Researcher: The target is a bacterial CYTH domain-containing protein: MRERMIRIEGKTKLSESEVIDRIRRFFGKGGLGLELGEEDDRCLHFEGGGGYVTATVCLEEGGSRVELVTQEWEVQAKRFVSELPRK

The starting nanobody, numbered sequentially along its chain, is: QVQLQESGGGLVQPGGSLRLSCAASGFTYKKIFMSWVRQAPGEGREWVSTILWRVGRTYYADSVEGRFTIARDNVKNTLYLLMDSLKSDDTAVYYCARLGTIDDVSSADYWGQGTQVTVSS

Modelled complex:
Amino acid sequence: MRERMIRIEGKTKLSESEVIDRIRRFFGKGGLGLELGEEDDRCLHFEGGGGYVTATVCLEEGGSRVELVTQEWEVQAKRFVSELPRK
Amino acid sequence: QVQLQESGGGLVQPGGSLRLSCAASGFTYKKIFMSWVRQAPGEGREWVSTILWRVGRTYYADSVEGRFTIARDNVKNTLYLLMDSLKSDDTAVYYCARLGTIDDVSSADYWGQGTQVTVSS
């Protein structure tokens, strides 16, 4: 049976590029050590530890919105969002 | 310019199976998500499934999980939707689309023309 994906969302005053840079540092080799498997201009997908994190960043008035969809990394995804500067 | 062409729709009995195909051409890969979206008569568009093109990670709407399988063939630049255990509620026009997110239909930047799937006894 497939494990349910978990969705975490947050908003921040940071720009899209700043949020993407933080996502790379937090989940990637310098942080949690997940492998960046695929990316485009607004999305990064990491795999590792038997799970994944798919991050999407959208521009909004006054900052950005981020969505993290994950299996196995819910605690870490919630921590990432909680540490973003609020609008 | 990206062009998406669906095929494989048709009439099928409840419990039956179909395989939809979406041929992509002119594809310059700038987005990682490829998706199926459906629209039943009189309804809005409903996200069905998404695949990450390179790594092959898949995502499914609750209504189809366990019955549908999304797949891709990188050599043929073709997206597939294998539909099993079809129900009358699956009757819709099925579109392939390139989304900017996993499941937000409003984020689509390219759509195919659609292929009709009709499930009826």

Modeller: All structures and outcomes here are computed predictions, untested by experiment.

Researcher: In the binder's CDR3, T101 rests against target T56, and I102 against target T54 and V69. Is T101G with I102V harmful or helpful?

Modeller: Helpful, the prediction suggests, so this variant becomes the parent. G101 only grazes target T56, while V102 keeps both of isoleucine's partners. Smaller residues may let the loop settle against the target's strands, though neither mutation is tested alone.

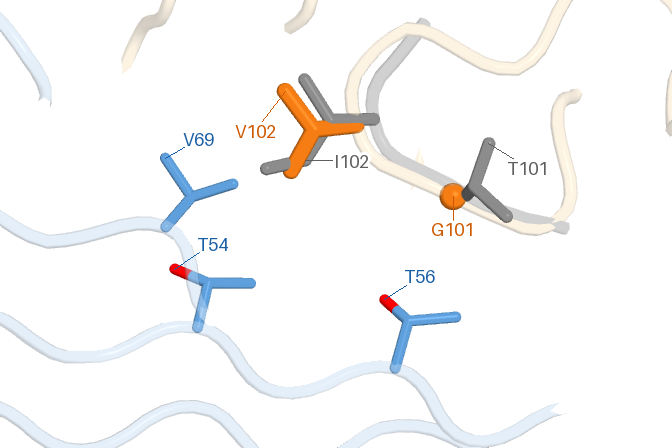
I102V and T101G beside target T54, T56 and V69, with old side chains gray, new ones orange and target residues blue. Only one of the repeated predictions is pictured each time, with dashes for its possible hydrogen bonds; some don't hold up in repeat predictions, and the text doesn't count them.

Researcher: Next come F33P, L99R and D103V. CDR1's F33 touches target C43 and T54. In CDR3, L99 has no steady partner, and D103 pairs with target R7 near the like-charged E67. Do these mutations do anything to binding at all?

Modeller: Yes, they strengthen predicted binding, and all three carry forward. The pose shifts, P33 meets target D40, and R99 forms a salt bridge with target D41, despite nearby R42. V103 lies against target R7 and makes a backbone hydrogen bond with E67. The new charge pair and relief of acid-to-acid repulsion could both contribute.

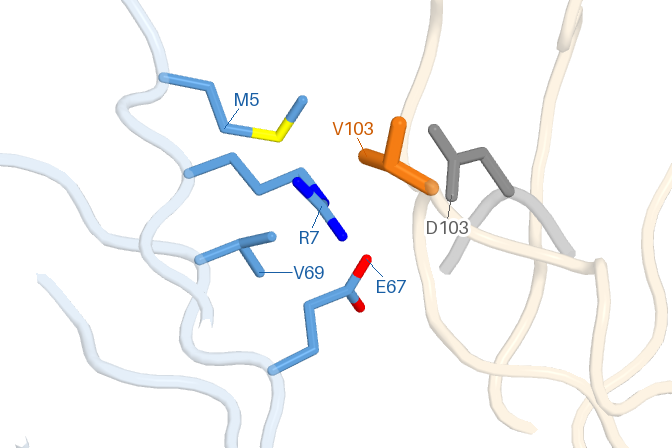
D103V with target M5, R7, E67 and V69.

Researcher: CDR2's W53 has a backbone hydrogen bond with target D40. CDR3's D104 has one with target E67, plus salt bridges to R7 and R65. Determine whether binding rises after W53Y and D104W.

Modeller: No, predicted binding falls sharply. Y53 bonds to target E38 instead, and W104 lies across target C58, R65, V66 and E67. That packing probably cannot replace the salt bridges, although CDR1 also loses contacts.

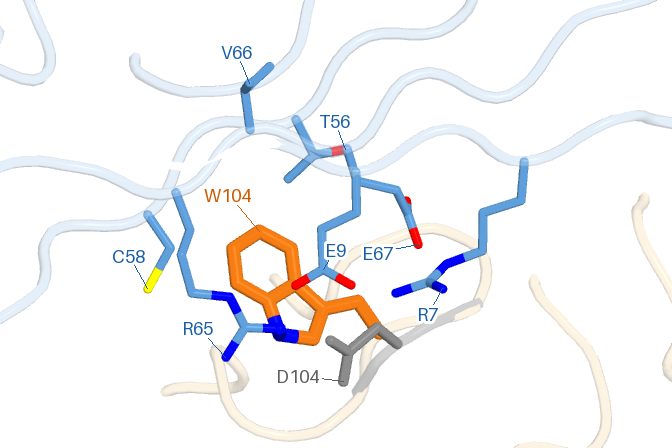
D104W with target R7, E9, C58, R65 and E67.

Researcher: CDR2's L52 touches target C43, and binder R99 pairs with target D41. Do L52I and R99Q make the association less stable?

Modeller: Yes, the modelled association becomes far less stable. No reliable pose emerges, so the new contacts are unknown. Neutral glutamine cannot keep the salt bridge, which may matter, but isoleucine's different branching could too.

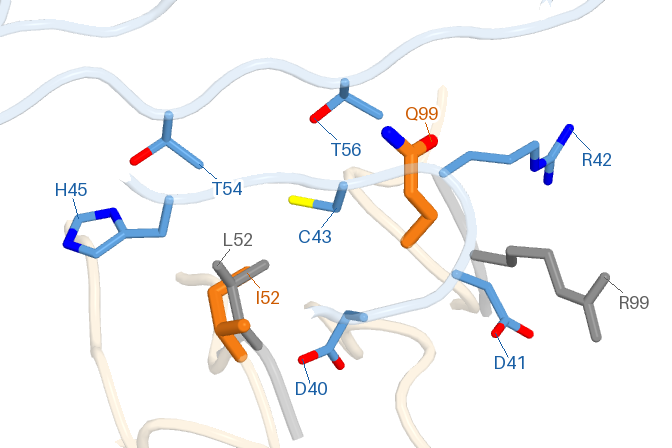
R99Q and L52I overlaid on the parent's pose, with target D40, D41, R42, C43 and H45.

Researcher: In CDR3, V102 touches target V69 and has a backbone bond with E67, while S106 hydrogen-bonds to target R65. I need a binder at least as good as the parent. Does V102Y with S106D clear that bar?

Modeller: No, it is predicted to fall far short, with no dependable placement. Tyrosine may be too large for valine's space, and aspartate could be repelled by target E9.

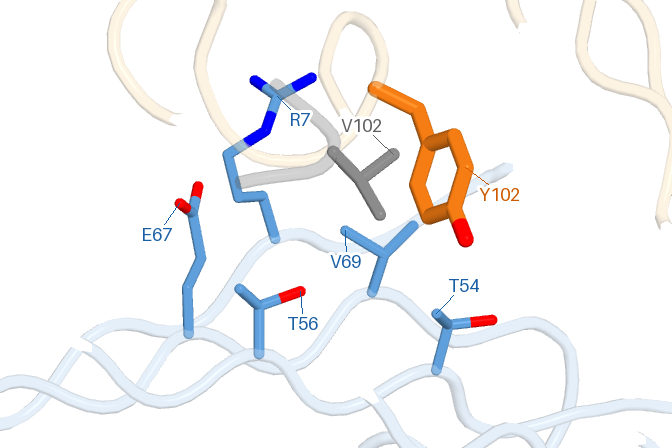
V102Y with target T54, T56, E67 and V69.

Researcher: Binder L52 sits against target C43, and CDR3's G100 just brushes target T56. Will L52F and G100N let the binder engage more strongly?

Modeller: No, much less strongly in the prediction. The pose is too uncertain for contacts to explain why. Both mutations add bulk, and replacing glycine restricts the backbone, so crowding or loop strain is plausible.

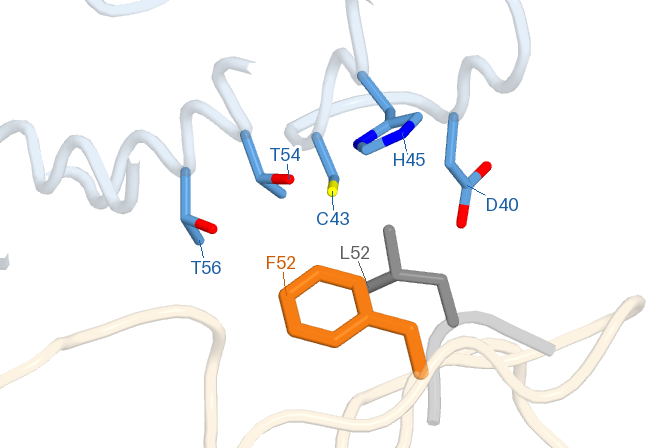
L52F with target C43, H45 and T54.

Researcher: CDR2's R54 forms a salt bridge with target E38, and binder V103 leans on target R7. Is R54K with V103T harmful or helpful?

Modeller: Harmful, going by the prediction. K54 still touches target E38 but without the salt bridge, while T103 adds hydrogen bonds to target R7 and E67. These may not repay the cost of taking a hydroxyl out of water, and CDR1 also loses backbone bonds with target D40 and D41.

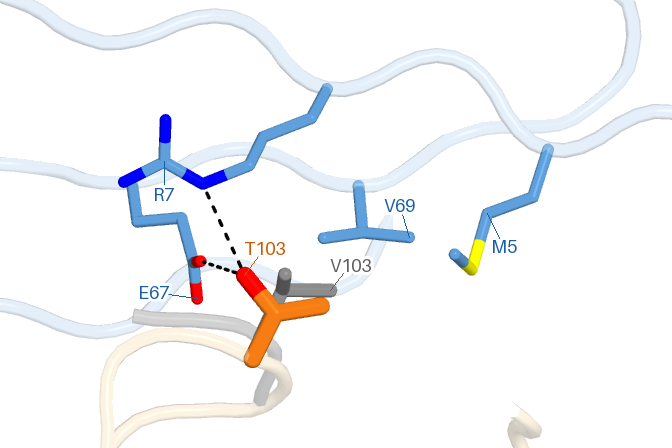
V103T with target M5, R7, E67 and V69.

Researcher: Consider R99L, G100R and V103D, where the parent pairs with target D41, brushes T56 and rests on R7, respectively. Do they affect binding at all?

Modeller: Yes, they greatly weaken predicted binding, leaving no trustworthy pose. Two are reversions, which presumably remove the bridge to target D41 and return an acid beside target E67. Arginine in place of glycine may also crowd the loop.

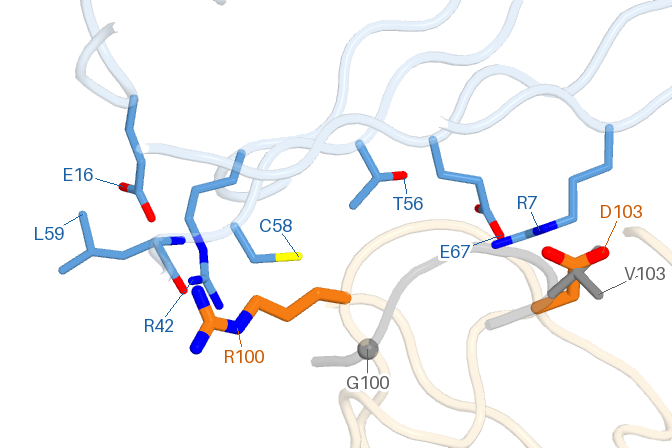
V103D and G100R overlaid on the parent's pose, with target R7, R42, T56 and E67.

Researcher: CDR2's V55 contacts target E38, E39 and H45, and binder V103 contacts target R7. Determine whether binding rises after V55S and V103F.

Modeller: No, computed binding falls steeply, and the binder cannot be placed with confidence. Serine offers less nonpolar surface, while phenylalanine might push CDR3 away from its backbone bond with target E67. Either could be responsible.

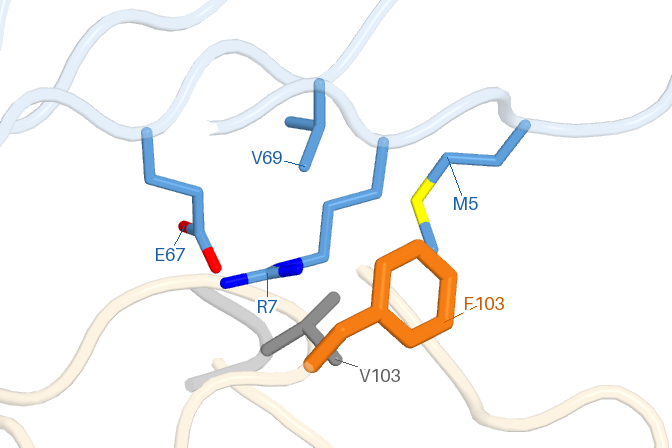
V103F overlaid on the parent's pose, with target M5, R7, E67 and V69.

Researcher: Binder G101 skims target T56 and E67, and binder V102 and V103 both make backbone bonds with that glutamate. Do G101T, V102I and V103P make the association less stable?

Modeller: Yes, far less stable as modelled, with no clear pose. The first two restore starting residues. Proline lacks an amide hydrogen and constrains the backbone, so it may disrupt the pairing with the target strand.

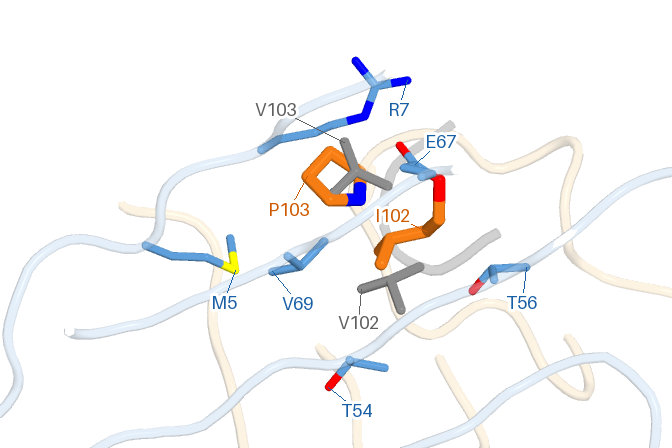
V102I and V103P with target R7, T54, E67 and V69.

Researcher: CDR1's Y29 has no lasting target contact, and binder S106 hydrogen-bonds to target R65. I need something that at least matches the parent. Does Y29D with S106R qualify?

Modeller: Yes, it is predicted to surpass it, and becomes the new parent. R106 forms a salt bridge with target E9, though close to the positive R65. D29 makes no steady contact. Elsewhere, binder I32 regains packing against target E38, E39 and D40 as CDR1 gives up backbone bonds. The new bridge is a likely contributor, but an indirect effect of Y29D remains possible.

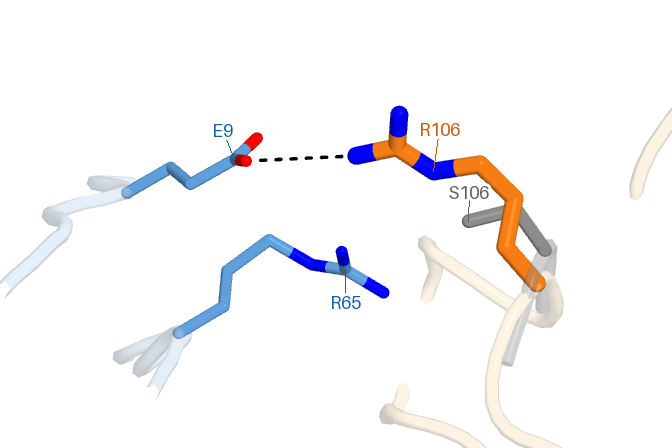
S106R with target E9 and R65.

Researcher: Binder I32 lies against target E38, E39, D40 and C43, and binder P33 against target C43 and T56. Binder D104 bridges target R7 and R65. Will I32L, P33L and D104R give stronger engagement?

Modeller: No, far weaker engagement is expected. L32 keeps the same partners, and L33 retains only target C43. R104 pairs with target E9 but loses both earlier bridges and puts positive charge beside target R65. As with D104W, this suggests that the acid matters, though neither variant isolates it.

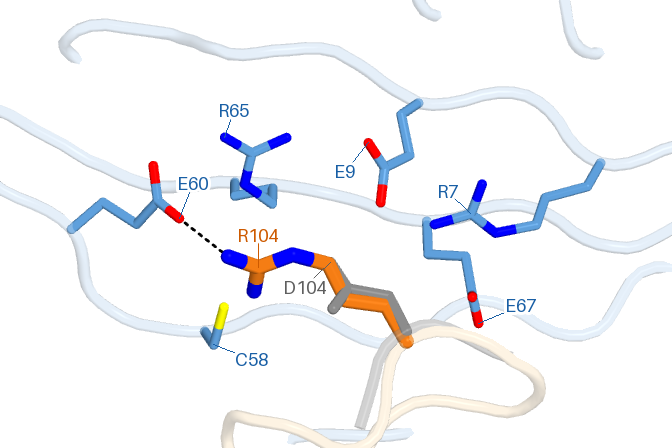
D104R with target R7, E9, R65 and E67.

Researcher: Binder V55 now touches target G37 and has a backbone bond with E38, while binder R106 pairs with target E9. Is V55P with R106E harmful or helpful?

Modeller: Harmful, according to the prediction. P55 only grazes target H45 and E47, E106 has no steady partner, and binder I32 loses much of its packing. Proline probably disrupts the backbone bond, and glutamate cannot pair with another acid.

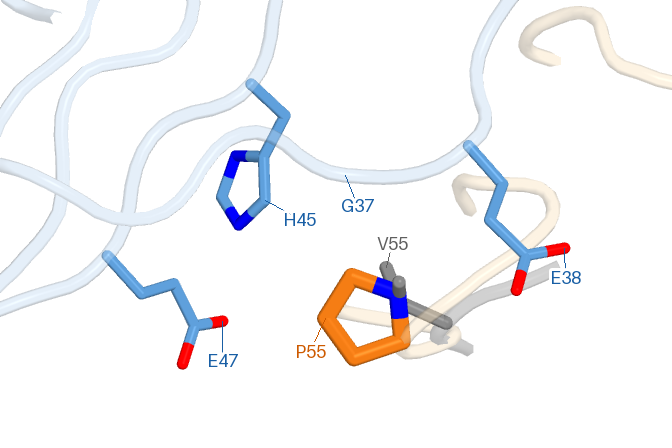
V55P with target G37, E38, H45 and E47.

Researcher: CDR2's R57 forms a salt bridge with target E47 and rests on Y52. Binder V102 fits against target T54 and V69. Do R57W and V102L do anything to binding?

Modeller: Yes, they weaken it severely in the prediction, and no convincing pose remains. Tryptophan cannot supply the charge pair, and the longer leucine may fit poorly where valine sits.

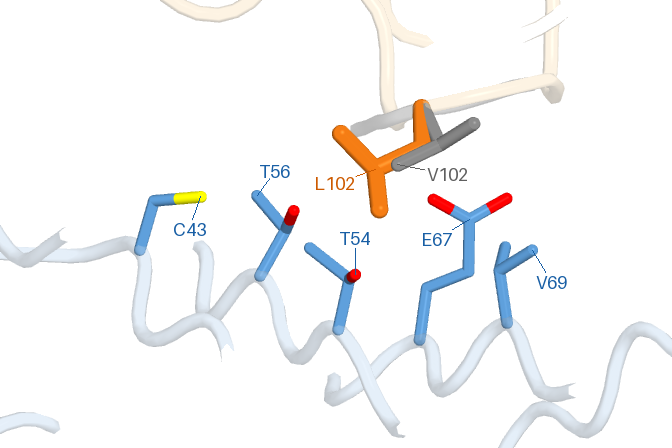
V102L with target T54, T56, E67 and V69.

Researcher: Binder P33 contacts target C43 and T56, and binder R54 now holds target E38 through packing and a backbone bond. Determine whether binding rises after P33V and R54H.

Modeller: No, modelled binding falls a long way. The pose shifts, V33 has no steady contact, and H54 scarcely reaches target D40. Binder V55 loses its bond to target E38, and binder R99 its bridge to target D40. The replaced residues may help position the loops for their neighbours.

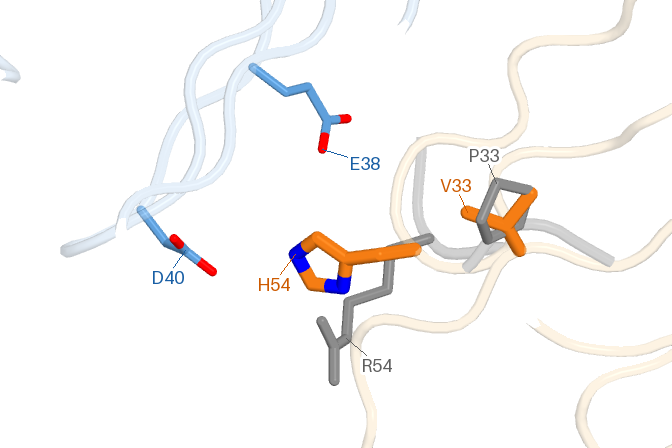
R54H and P33V with target E38 and D40, the parent overlaid on the variant's pose.

Researcher: Binder R99 bridges target D40 and D41, and binder V102 touches target T54 and V69. Do the reversions R99L and V102I make the association less stable?

Modeller: Yes, it is predicted to be much less stable. L99 merely brushes target R42, while I102 keeps valine's contacts and adds target T56. Contacts in CDR1 and CDR2 also rearrange. Losing the salt bridges seems the simplest explanation, though isoleucine's bulk may contribute.

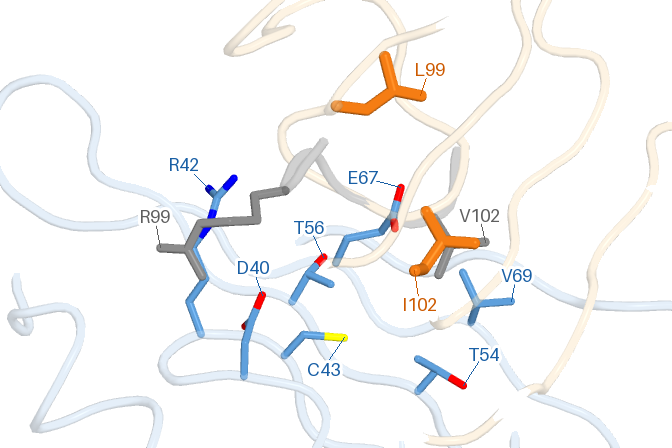
V102I and R99L with target D40, R42, T54, T56 and V69.

Researcher: CDR2's Y59 nestles against target M5, Y52 and V69 and hydrogen-bonds to T54. Binder R99 holds target D40 and D41. Is a variant with Y59R and R99I at least as good as the parent?

Modeller: No, it falls far short in the prediction, without a credible pose. Arginine is probably a poor substitute for a ring on that largely nonpolar patch, and isoleucine offers the aspartates no charge.

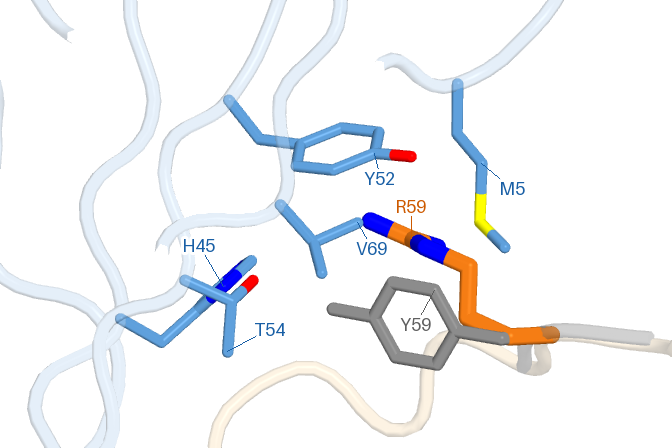
Y59R overlaid on the parent's pose, with target M5, Y52, T54 and V69.

Researcher: Which design comes out best overall?

Modeller: The one carrying Y29D, F33P, L99R, T101G, I102V, D103V and S106R. Its predicted binding is far better than the starting nanobody's, and its interface is modelled with confidence.

Its sequence is: QVQLQESGGGLVQPGGSLRLSCAASGFTDKKIPMSWVRQAPGEGREWVSTILWRVGRTYYADSVEGRFTIARDNVKNTLYLLMDSLKSDDTAVYYCARRGGVVDVRSADYWGQGTQVTVSS

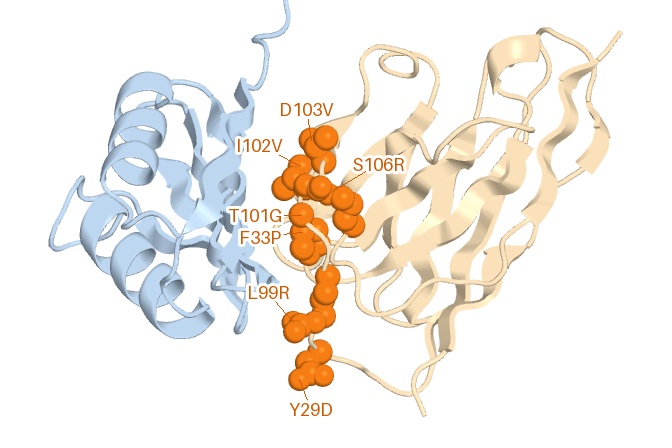
The whole final complex, with the target pale blue, the binder pale orange and side chains that differ from the start as orange spheres.

Researcher: What does this target want from a binder?

Modeller: The predictions favor CDR3 charges matched to local partners: arginine at 99 for target D40 and D41, aspartate at 104 for target R7 and R65, and arginine at 106 for target E9. Between them they favor compact residues, with glycines at 100 and 101 and valines at 102 and 103. That stretch packs against target T54, V69 and R7 and makes backbone bonds with E67.

Elsewhere, the favored binder uses nonpolar I32, P33 and L52 to cover the surface around target C43 and H45, while its R54 and V55 make backbone bonds with target E38. It keeps positive R57 for target E47 and aromatic Y59 for target M5, Y52 and V69. Its framework acids D62 and E65 meet target R4 and R2, though no variant tests them.

The predictions disfavor variants that remove those CDR3 charges, add bulk at binder positions 100 to 103, or put proline at the backbone-bonding positions 55 and 103. Every variant combines mutations, so these preferences for single positions remain inferences.